# Changing a minibinder against a gammaproteobacterial acyltransferase

The target is an acyltransferase from Gammaproteobacteria.

Target sequence: MIRKFYYILRSKLFIWNVRRKKGIVGCGAILNNGNYISPHNITIGKFCYIGPSASLYARGGIDIGDGTIIGPRVIIHTSNHDYNSTECVPYGHNYVHKKVTIGKAVWIGDSVIILPGSSIGDGCIISAGSVVRGNLEPYSIYSGNPAMLISKRKNSNDFEINVKDENFYLKRKL

Starting binder: MFENEEEMEDFVRELRNVDPDDVPEFIRRAYRRFLEAYEENGGDSFSDEERFFFALLSYFYRQMQ

The two are predicted to dock like this:
């Protein structure tokens, strides 16, 4: 009972703080301890779960669709140093910002790293420890560094119905 | 503070239903309830669970200041 109270209170305070700093967090979301950097550039959908020790570096923008589950220790980068600069080494003083977009009802495994400009389609599964770059097609399973297509999901039609009806895992568990 | 386990469960259920935007006000009200009880009856009147709730609320109350 006391542990449940603590985790509920902590999650709501993380949500409050993101919203206070002009970020968007949809209803029913659960935010654990982690780094929510540049929260005004963060949009988290309804019934999302952000696992413990995640780092959302959102200077370039982060959008997370409804029902997405982010595992623990996931890192999302949206900026790079300008390593082509000639002013100093190993990189210059400027940054290059590229938005990361994560679709609806995505499952991102433990310790995944998502690189600037990545796009993850709806219903993807990203295996633990993967490094995501580029555009990942929806309803697919990806693994590795860089994350590569392993297989397509078999139930894509049921997936769309469940998203439309908001039959998300977190909503049903609550 | 709580007369039985059901009242504690109702308190947790109340928090579950609070919109995150209203959580600072929930903390202020709950903290004040515990503080007033503490000032009126002393800390010895608190169960271990009540002391833990009071400690948690005190911690979060201070972080909001």
């Amino acid at each position: 009972m006391i542990r449940k109270f603590y985790y509920i209170l902590r999650s709501k305070l993380f949500i409050w703080n993101v919203r206070r700093k002009k970020g968007i967090v949809g209803c029913g979301a659960i935010l654990n301890n982690g780094n929510y950097i540049s929260p005004h550039n963060i949009t988290i959908g309804k019934f999302c779960y952000i696992g413990p020790s995640a780092s959302l570096y959102a200077r370039g923008g982060i959008d997370i669709g409804d029902g997405t589950i982010i595992g623990p220790r996931v890192i999302i980068h949206t900026s790079n140093h300008d390593y082509n600069s000639t002013e100093c080494v190993p990189y210059g003083h400027n940054y290059v910002h590229k938005k990361v977009t994560i679709g609806k009802a995505v499952w991102i495994g433990d310790s995944v790293i998502i690189l600037p400009g990545s796009s993850i389609g709806d219903g993807c599964i990203i295996s633990a420890g993967s490094v995501v770059r580029g555009n990942l097609e929806p309803y697919s399973i990806y693994s590795g560094n860089p994350a590569m297509l392993i297989s397509k999901r078999k139930n894509s039609n049921d997936f769309e119905i469940n998203v439309k009806d908001e039959n998300f895992y977190l909503k049903r568990k609550l | 503070m709580f007369e039985n386990e059901e009242e504690m469960e109702d308190f947790v259920r109340e928090l579950r239903n609070v919109d995150p935007d209203d959580v600072p006000e929930f903390i202020r009200r709950a903290y004040r309830r515990f503080l007033e009880a503490y000032e009126e009856n002393g800390g010895d009147s608190f169960s271990d669970e009540e002391r833990f709730f009071f400690a948690l609320l005190s911690y979060f109350y201070r972080q909001m200041q």

All structures and binding outcomes here come from computation rather than experiment.

## Step 1: p.Glu5Tyr, p.Leu15Ile, p.Asp19Ser and p.Glu49Pro

In the binder's first helix, Glu5 touches target Met1, and Leu15 lies against target Phe5, Ile8 and Leu9. Asp19, in a loop, forms a salt bridge with target Arg19, while Glu49, in the third helix, meets target Ile2.

This variant is predicted to bind more weakly than the starting design, which remains the current lead. Tyr5 and Ile15 keep the old contacts, but Ser19 loses the bridge and Pro49 only grazes Ile2. Either loss could contribute.

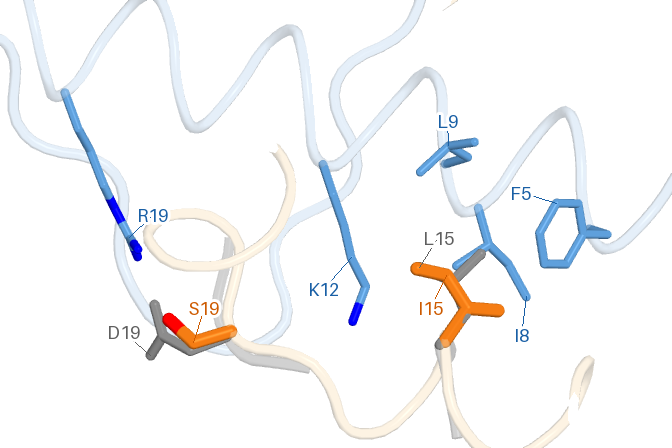
Binder changes p.Leu15Ile and p.Asp19Ser with target Phe5, Ile8, Leu9, Lys12 and Arg19, showing old side chains in gray, new ones in orange and target residues in blue. These views use one predicted model apiece and draw its polar contacts as dashes; the text counts only contacts that most of the models share.

## Step 2: p.Glu5Leu and p.Arg16Glu

Binder Glu5 rests on target Met1. Arg16, in the same helix, makes a backbone hydrogen bond to target Lys12 but holds its positive charge near target Lys4.

The pair is predicted to help binding, and becomes the current lead. Leu5 stays on Met1. Glu16 keeps the hydrogen bond, touches target Ile8 and forms a salt bridge with Lys4. Relief of charge repulsion is a plausible reason, although Leu5 may share the credit.

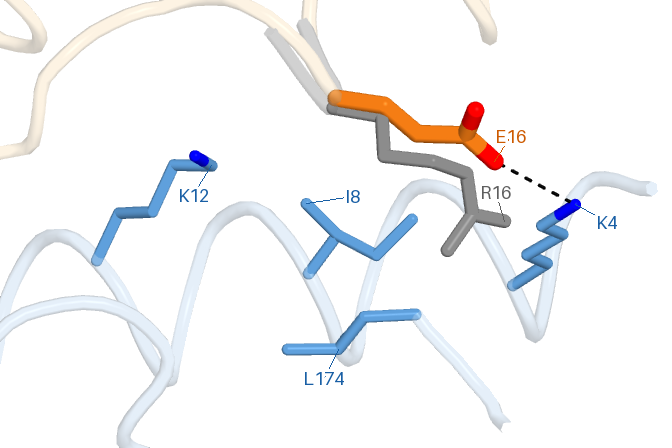
p.Arg16Glu with target Lys4, Ile8 and Lys12.

## Step 3: p.Phe11Leu, p.Asp19Glu, p.Phe26Leu and p.Phe60Met

Binder Phe11 and Phe26, from the first and second helices, both contact target Phe5. Asp19 pairs with target Arg19, and Phe60, in the third helix, spans target Tyr6, Leu9, Arg10 and Leu13.

With these changes, the modelled binder holds the target far less firmly. No reliable complex emerges, so new contacts cannot be read. Stripping out several aromatic rings may leave both the interface and the binder's core underfilled.

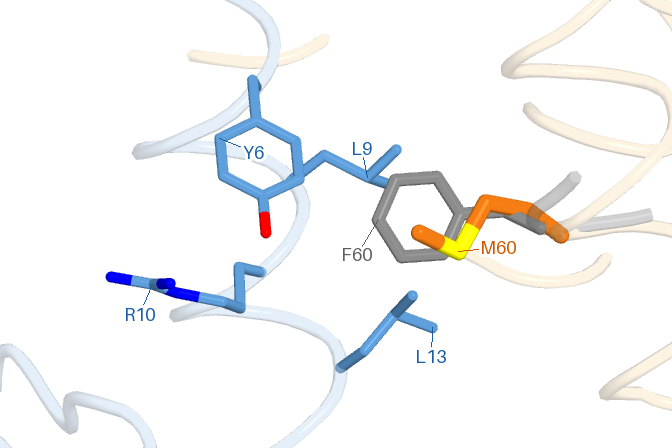
p.Phe60Met with target Tyr6, Leu9, Arg10 and Leu13.

## Step 4: p.Glu16Ala, p.Phe53Met and p.Phe60Tyr

Binder Glu16 bridges to target Lys4. In the third helix, Phe53 covers target Ile2 and Phe5, and Phe60 reaches from target Tyr6 to Leu13.

Computed binding comes out stronger, and this variant becomes the current lead. Ala16 keeps only its backbone bond to target Lys12, so the Lys4 bridge appears dispensable. Met53 retains Phe5, and Tyr60 retains Leu9 and Leu13. Binder Phe52 gains target Tyr6 and Leu56 gains Leu9, while Phe26 leaves Phe5. The third helix may be settling into a better fit, but no single change can be credited.

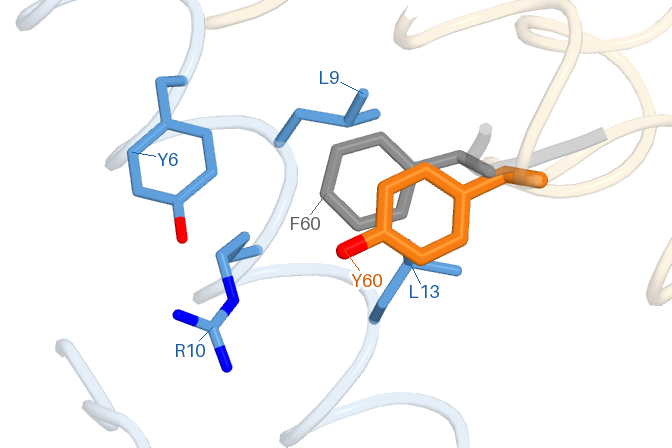
p.Phe60Tyr with target Tyr6, Leu9, Arg10 and Leu13.

## Step 5: p.Leu5Ile, p.Ala16Ile, p.Asp21Glu and p.Leu57Thr

Binder Leu5 now just brushes target Met1, and Ala16 bonds to target Lys12. Asp21, in the second helix, pairs with target Arg19, and Leu57, in the third, contacts target Phe5.

Predicted binding after these changes is sharply reduced, and they are dropped. Ile5 meets Met1, Ile16 adds target Ile8, and Glu21 keeps its bridge. However, Thr57 scarcely reaches Phe5, binder Asp19 loses Arg19, and binder Pro20 loses Lys12. These losses may outweigh the added packing.

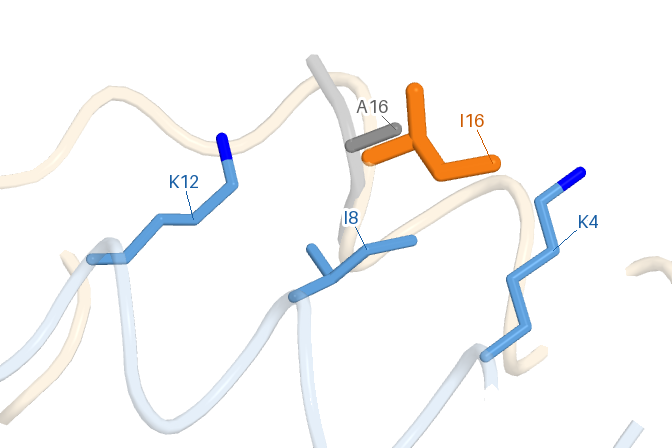
p.Ala16Ile with target Lys4, Ile8 and Lys12.

## Step 6: p.Leu56Trp and p.Leu57Trp

These neighbors in the binder's third helix both touch target Phe5, and Leu56 also touches target Tyr6 and Leu9.

Carrying both tryptophans, the binder is expected to bind far worse than the current lead. Trp56 meets only Tyr6 and Trp57 only Leu9, so both abandon Phe5. Binder Met64 gains target Leu13 and Trp16, while Ile27 loses Leu13. The bulky rings probably force the helix into a different seat.

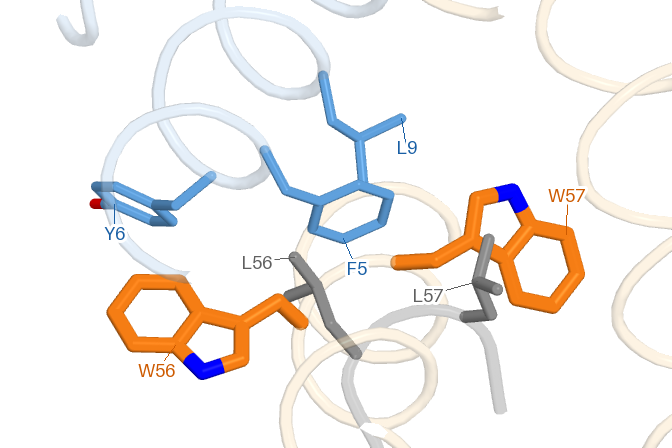
p.Leu56Trp and p.Leu57Trp with target Phe5, Tyr6 and Leu9.

## Step 7: p.Asp19Met and p.Glu49Tyr

Binder Asp19 pairs with target Arg19, and Glu49 rests against target Ile2 at the opposite end of the site.

This variant is predicted to bind much more weakly than the current lead, and it has no dependable modelled position. Methionine cannot form the salt bridge, which is one possible cause, but the effect of Tyr49 cannot be separated.

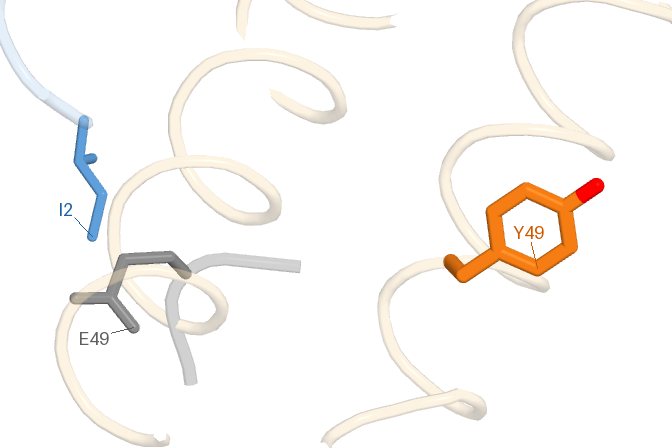
p.Glu49Tyr, overlaid on the earlier design's pose, with target Ile2.

## Step 8: p.Phe26Trp, p.Tyr31His and p.Leu56Glu

Binder Phe26 and Tyr31, in the second helix, have no consistent contact with the target. Leu56 lies against target Phe5, Tyr6 and Leu9.

In the prediction, this set seems to hurt binding badly. Its placement is too uncertain for contacts to explain why. Glu56 brings charge to a hydrophobic patch, but the other changes could equally disturb the binder's own fold.

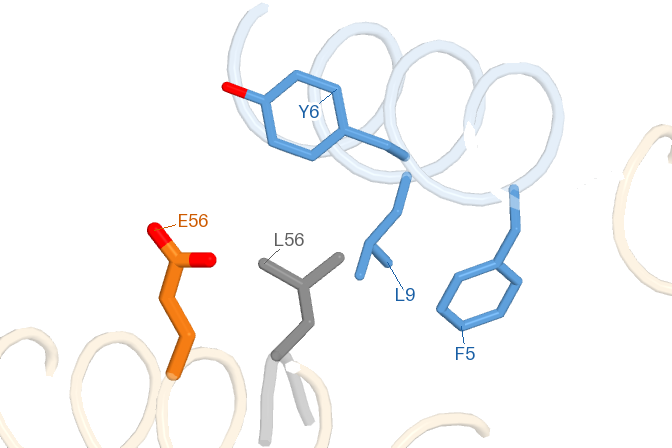
p.Leu56Glu, overlaid on the earlier design's pose, with target Phe5, Tyr6 and Leu9.

## Step 9: p.Glu9Gln, p.Met53Arg and p.Tyr60Phe

Binder Glu9, in the first helix, touches target Met1. Met53 contacts target Phe5, and Tyr60 covers target Leu9 and Leu13.

With these changes, the binder is predicted to hold far less firmly, and no credible complex forms. Earlier leads accommodate Phe60, and Gln9 is a mild substitution. Suspicion therefore falls on Arg53, which would put a charge beside Phe5 on a positively charged target helix.

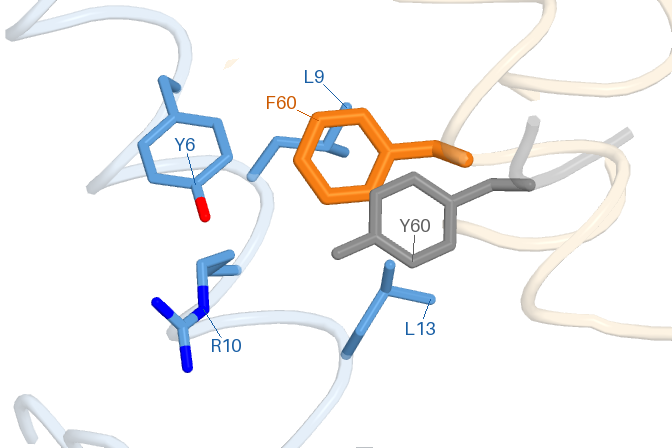
p.Tyr60Phe with target Tyr6, Leu9, Arg10 and Leu13.

## Step 10: p.Leu15Val and p.Pro20Ile

Binder Leu15 sits against target Phe5, Ile8 and Leu9. Pro20, at the start of the second helix, touches target Lys12 and Ile15.

Modelled binding comes out far weaker than for the current lead. Val15 keeps the same partners and Ile20 adds target Trp16 and Arg19, yet binder Asp19 and Asp21 both lose their bridges to Arg19. Proline's rigid ring may be what holds these aspartates in position.

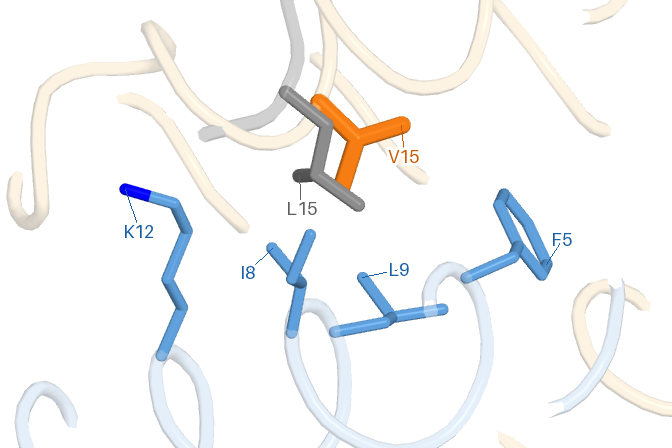
p.Leu15Val with target Phe5, Ile8, Leu9 and Lys12.

## Step 11: p.Ala16Ser, p.Phe52Ile and p.Leu57Val

Binder Ala16 bonds to target Lys12. In the third helix, Phe52 touches target Ile2 and Tyr6, and Leu57 touches target Phe5.

Predicted binding is tentatively reduced, so the current lead stands. Ser16 and Val57 keep their partners, but Ile52 misses Tyr6 and binder Leu56 slips off target Leu9. Although binder Met53 gains Ile2, the smaller side chains probably fill this surface less well.

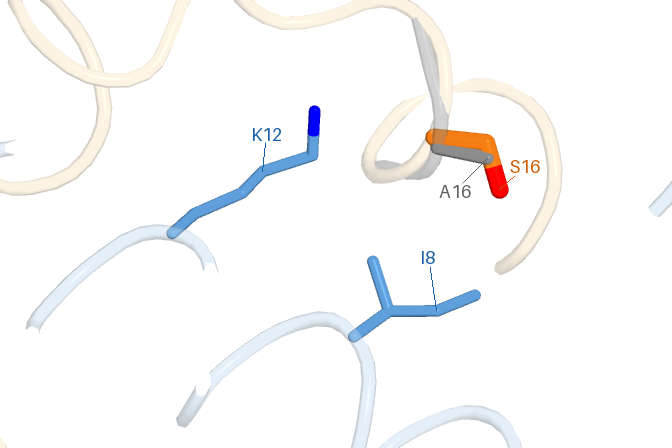
p.Ala16Ser with target Ile8 and Lys12.

## Step 12: p.Leu5Glu, p.Val23Ile, p.Gly43Leu and p.Leu56Gln

Binder Leu5 skims target Met1, and Gly43 lies in a loop without lasting target contact. Val23, in the second helix, meets target Lys12 and Leu13. Leu56 meets target Phe5, Tyr6 and Leu9.

Carrying these changes, the binder is expected to bind about like the current lead, which is retained. Glu5 and Leu43 contribute little or no contact. The larger Ile23 adds Leu9 and target Trp16, while Gln56 gives up Leu9. Gain and loss may cancel, and position 56 appears to tolerate a polar side chain.

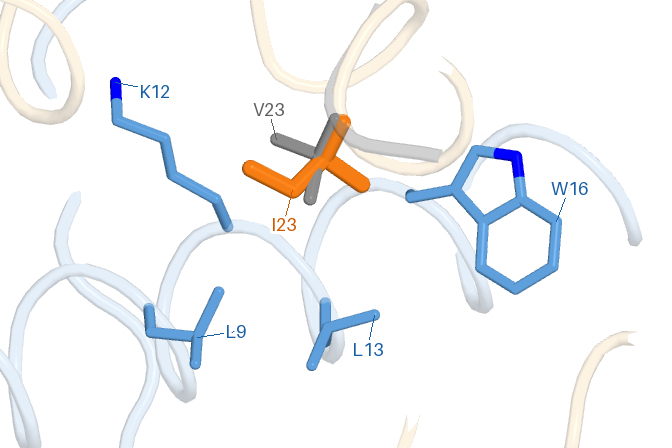
p.Val23Ile with target Leu9, Lys12, Leu13 and Trp16.

## Step 13: p.Val12Ala, p.Pro20Val and p.Phe52Tyr

Binder Val12, in the first helix, nestles against target Met1, Lys4 and Phe5. Pro20 touches target Lys12 and Ile15, and Phe52 touches target Ile2 and Tyr6.

This variant is expected to show far weaker binding than the current lead. Ala12 retains only Phe5, and Tyr52 only Ile2. Val20 adds target Trp16, but both aspartate bridges to target Arg19 vanish, as in step 10. The repetition supports a structural role for Pro20 without proving it.

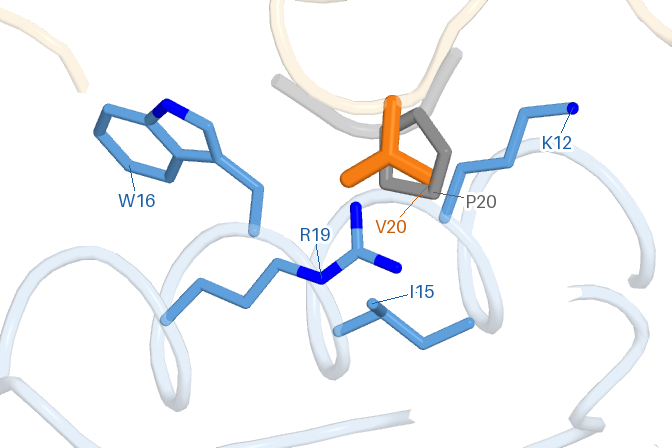
p.Pro20Val with target Lys12, Ile15, Trp16 and Arg19.

## Step 14: p.Met8Phe, p.Leu56His and p.Tyr60Lys

Binder Met8, in the first helix, contacts target Met1. Leu56 and Tyr60 together cover target Phe5, Tyr6, Leu9 and Leu13.

The combination is computed to hurt binding greatly. Phe8 adds target Ile2, but His56 keeps only Tyr6, Lys60 keeps only Leu13, and binder Leu57 leaves Phe5. New contacts from binder Phe26 and Met53 do not compensate. Poorer hydrophobic coverage is a likely cause, perhaps compounded by Lys60's positive charge near target Arg10.

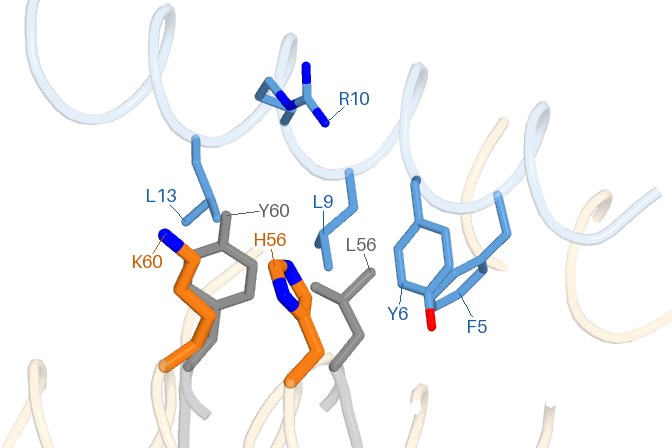
p.Leu56His and p.Tyr60Lys with target Phe5, Tyr6, Leu9, Arg10 and Leu13.

## Step 15: p.Val12Leu, p.Pro24Ile and p.Ile27Tyr

Binder Val12 contacts target Met1, Lys4 and Phe5. In the second helix, Pro24 rests on target Trp16, and Ile27 on target Leu9 and Leu13.

With these changes, the predicted grip is far weaker, and the binder finds no trustworthy placement. Every replacement is larger, so crowding is plausible, though no contacts are available to confirm it.

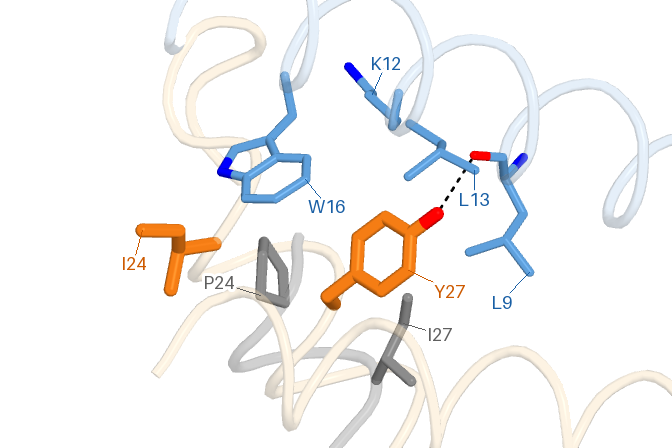
p.Ile27Tyr and p.Pro24Ile with target Leu9, Lys12, Leu13 and Trp16.

## Step 16: p.Val12Trp, p.Ile27Arg and p.Leu57Phe

Binder Val12 and Leu57 both touch target Phe5, while Ile27 lies against target Leu9 and Leu13.

Computed binding comes out far below that of the current lead, again without a reliable complex. Larger rings may crowd Phe5, and arginine would put charge against the leucines. Any of these changes could be responsible.

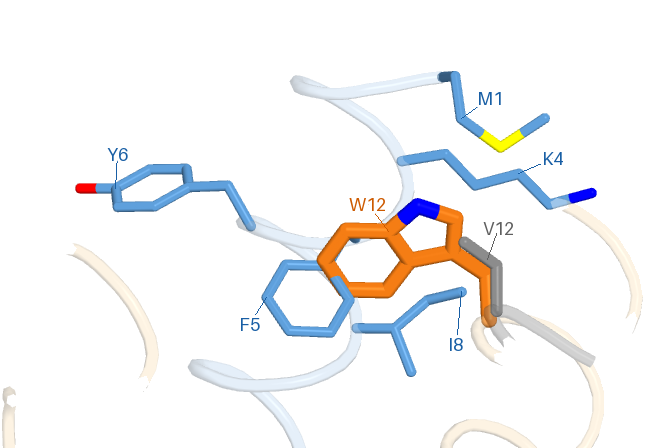
p.Val12Trp, overlaid on the earlier design's pose, with target Met1, Lys4, Phe5, Tyr6 and Ile8.

## Step 17: p.Val12Tyr and p.Leu15Val

Along the binder's first helix, Val12 touches target Met1, Lys4 and Phe5, and Leu15 touches target Phe5, Ile8 and Leu9.

Predicted binding after this pair is greatly reduced, and the current lead stays. Tyr12 loses Lys4, while Val15 and binder Leu56 both lose Leu9. A bulge at position 12 beside a shortened side chain at 15 probably fits the target helix poorly.

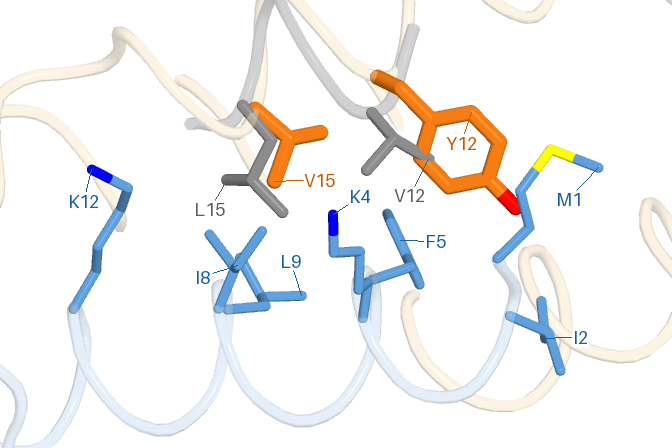
p.Leu15Val and p.Val12Tyr with target Met1, Lys4, Phe5, Ile8 and Leu9.

## Step 18: p.Asn17Glu, p.Val23Ile, p.Glu25Ala and p.Leu56Glu

Binder Asn17 and Glu25, in the first and second helices, make no stable target contact. Val23 touches target Lys12 and Leu13, and Leu56 touches target Phe5, Tyr6 and Leu9.

Carrying these changes, the binder is predicted to bind better and becomes the current lead. Ile23 again adds Leu9 and target Trp16, Glu56 keeps Phe5 and Tyr6, Glu17 grazes Lys12, and Ala25 stays clear. Fuller packing and extra negative charge facing a positive helix may both help. Glu56 is tolerated here, so it is unlikely to explain step 8 alone.

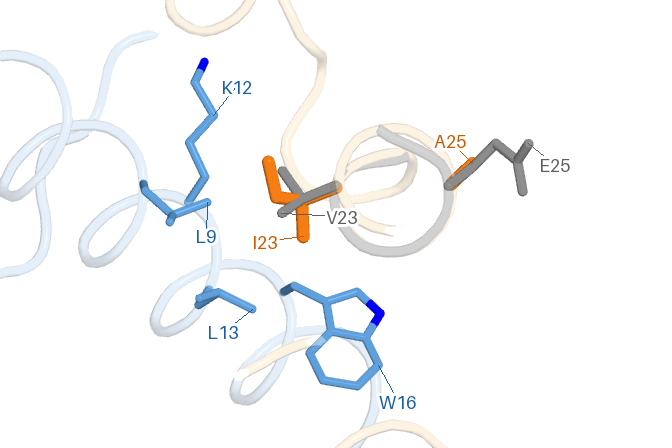
p.Val23Ile and p.Glu25Ala with target Leu9, Lys12, Leu13 and Trp16.

## The resulting design

The step 18 variant is the best overall, with a confidently modelled interface and far better predicted binding than the start. It accumulates the changes from steps 2, 4 and 18, with Ala16 superseding Glu16.

Final binder: MFENLEEMEDFVRELAEVDPDDIPAFIRRAYRRFLEAYEENGGDSFSDEERFMFAELSYYYRQMQ

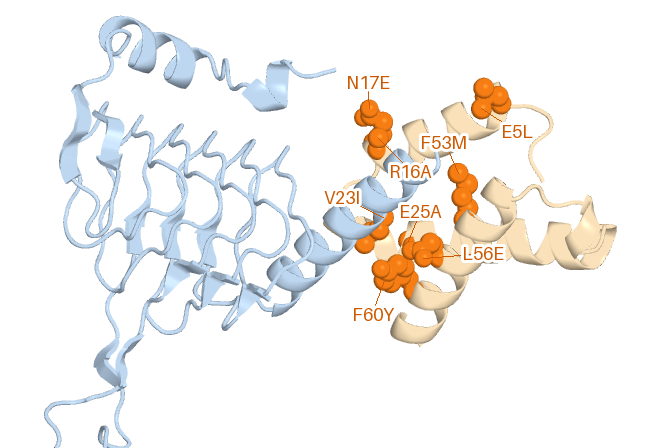
The whole final complex, with the target in pale blue, the binder in pale orange and side chains that differ from the start as orange spheres.

## What this target wants from a binder

The site is the target's amino-terminal helix, a hydrophobic face bordered by lysines and arginines. Because changes come in groups, preferences at single positions remain inferences.

Around target Phe5 and Leu9, the predictions favor closely fitted nonpolar side chains: binder Phe11, Val12, Leu15, Ile27, Met53 and Leu57. Binder Ile23 and Pro24 extend this surface to target Trp16. Aromatic rings suit positions 52 and 60, with Phe52 against target Ile2 and Tyr6, and Tyr60 covering target Leu9 and Leu13 and, in the final model, hydrogen bonding to Arg10. Position 56 accepts leucine, glutamine or glutamate.

At the charged border, the predictions favor binder Asp19 and Asp21 pairing with target Arg19, with Pro20 between them. Alanine suffices at position 16, where the backbone bonds to target Lys12.

They disfavor positive charge at binder positions 16, 27, 53 and 60, large rings at 12, 27, 56 and 57, shortening Val12, Leu15 or Leu57, and replacing Asp19 or Pro20.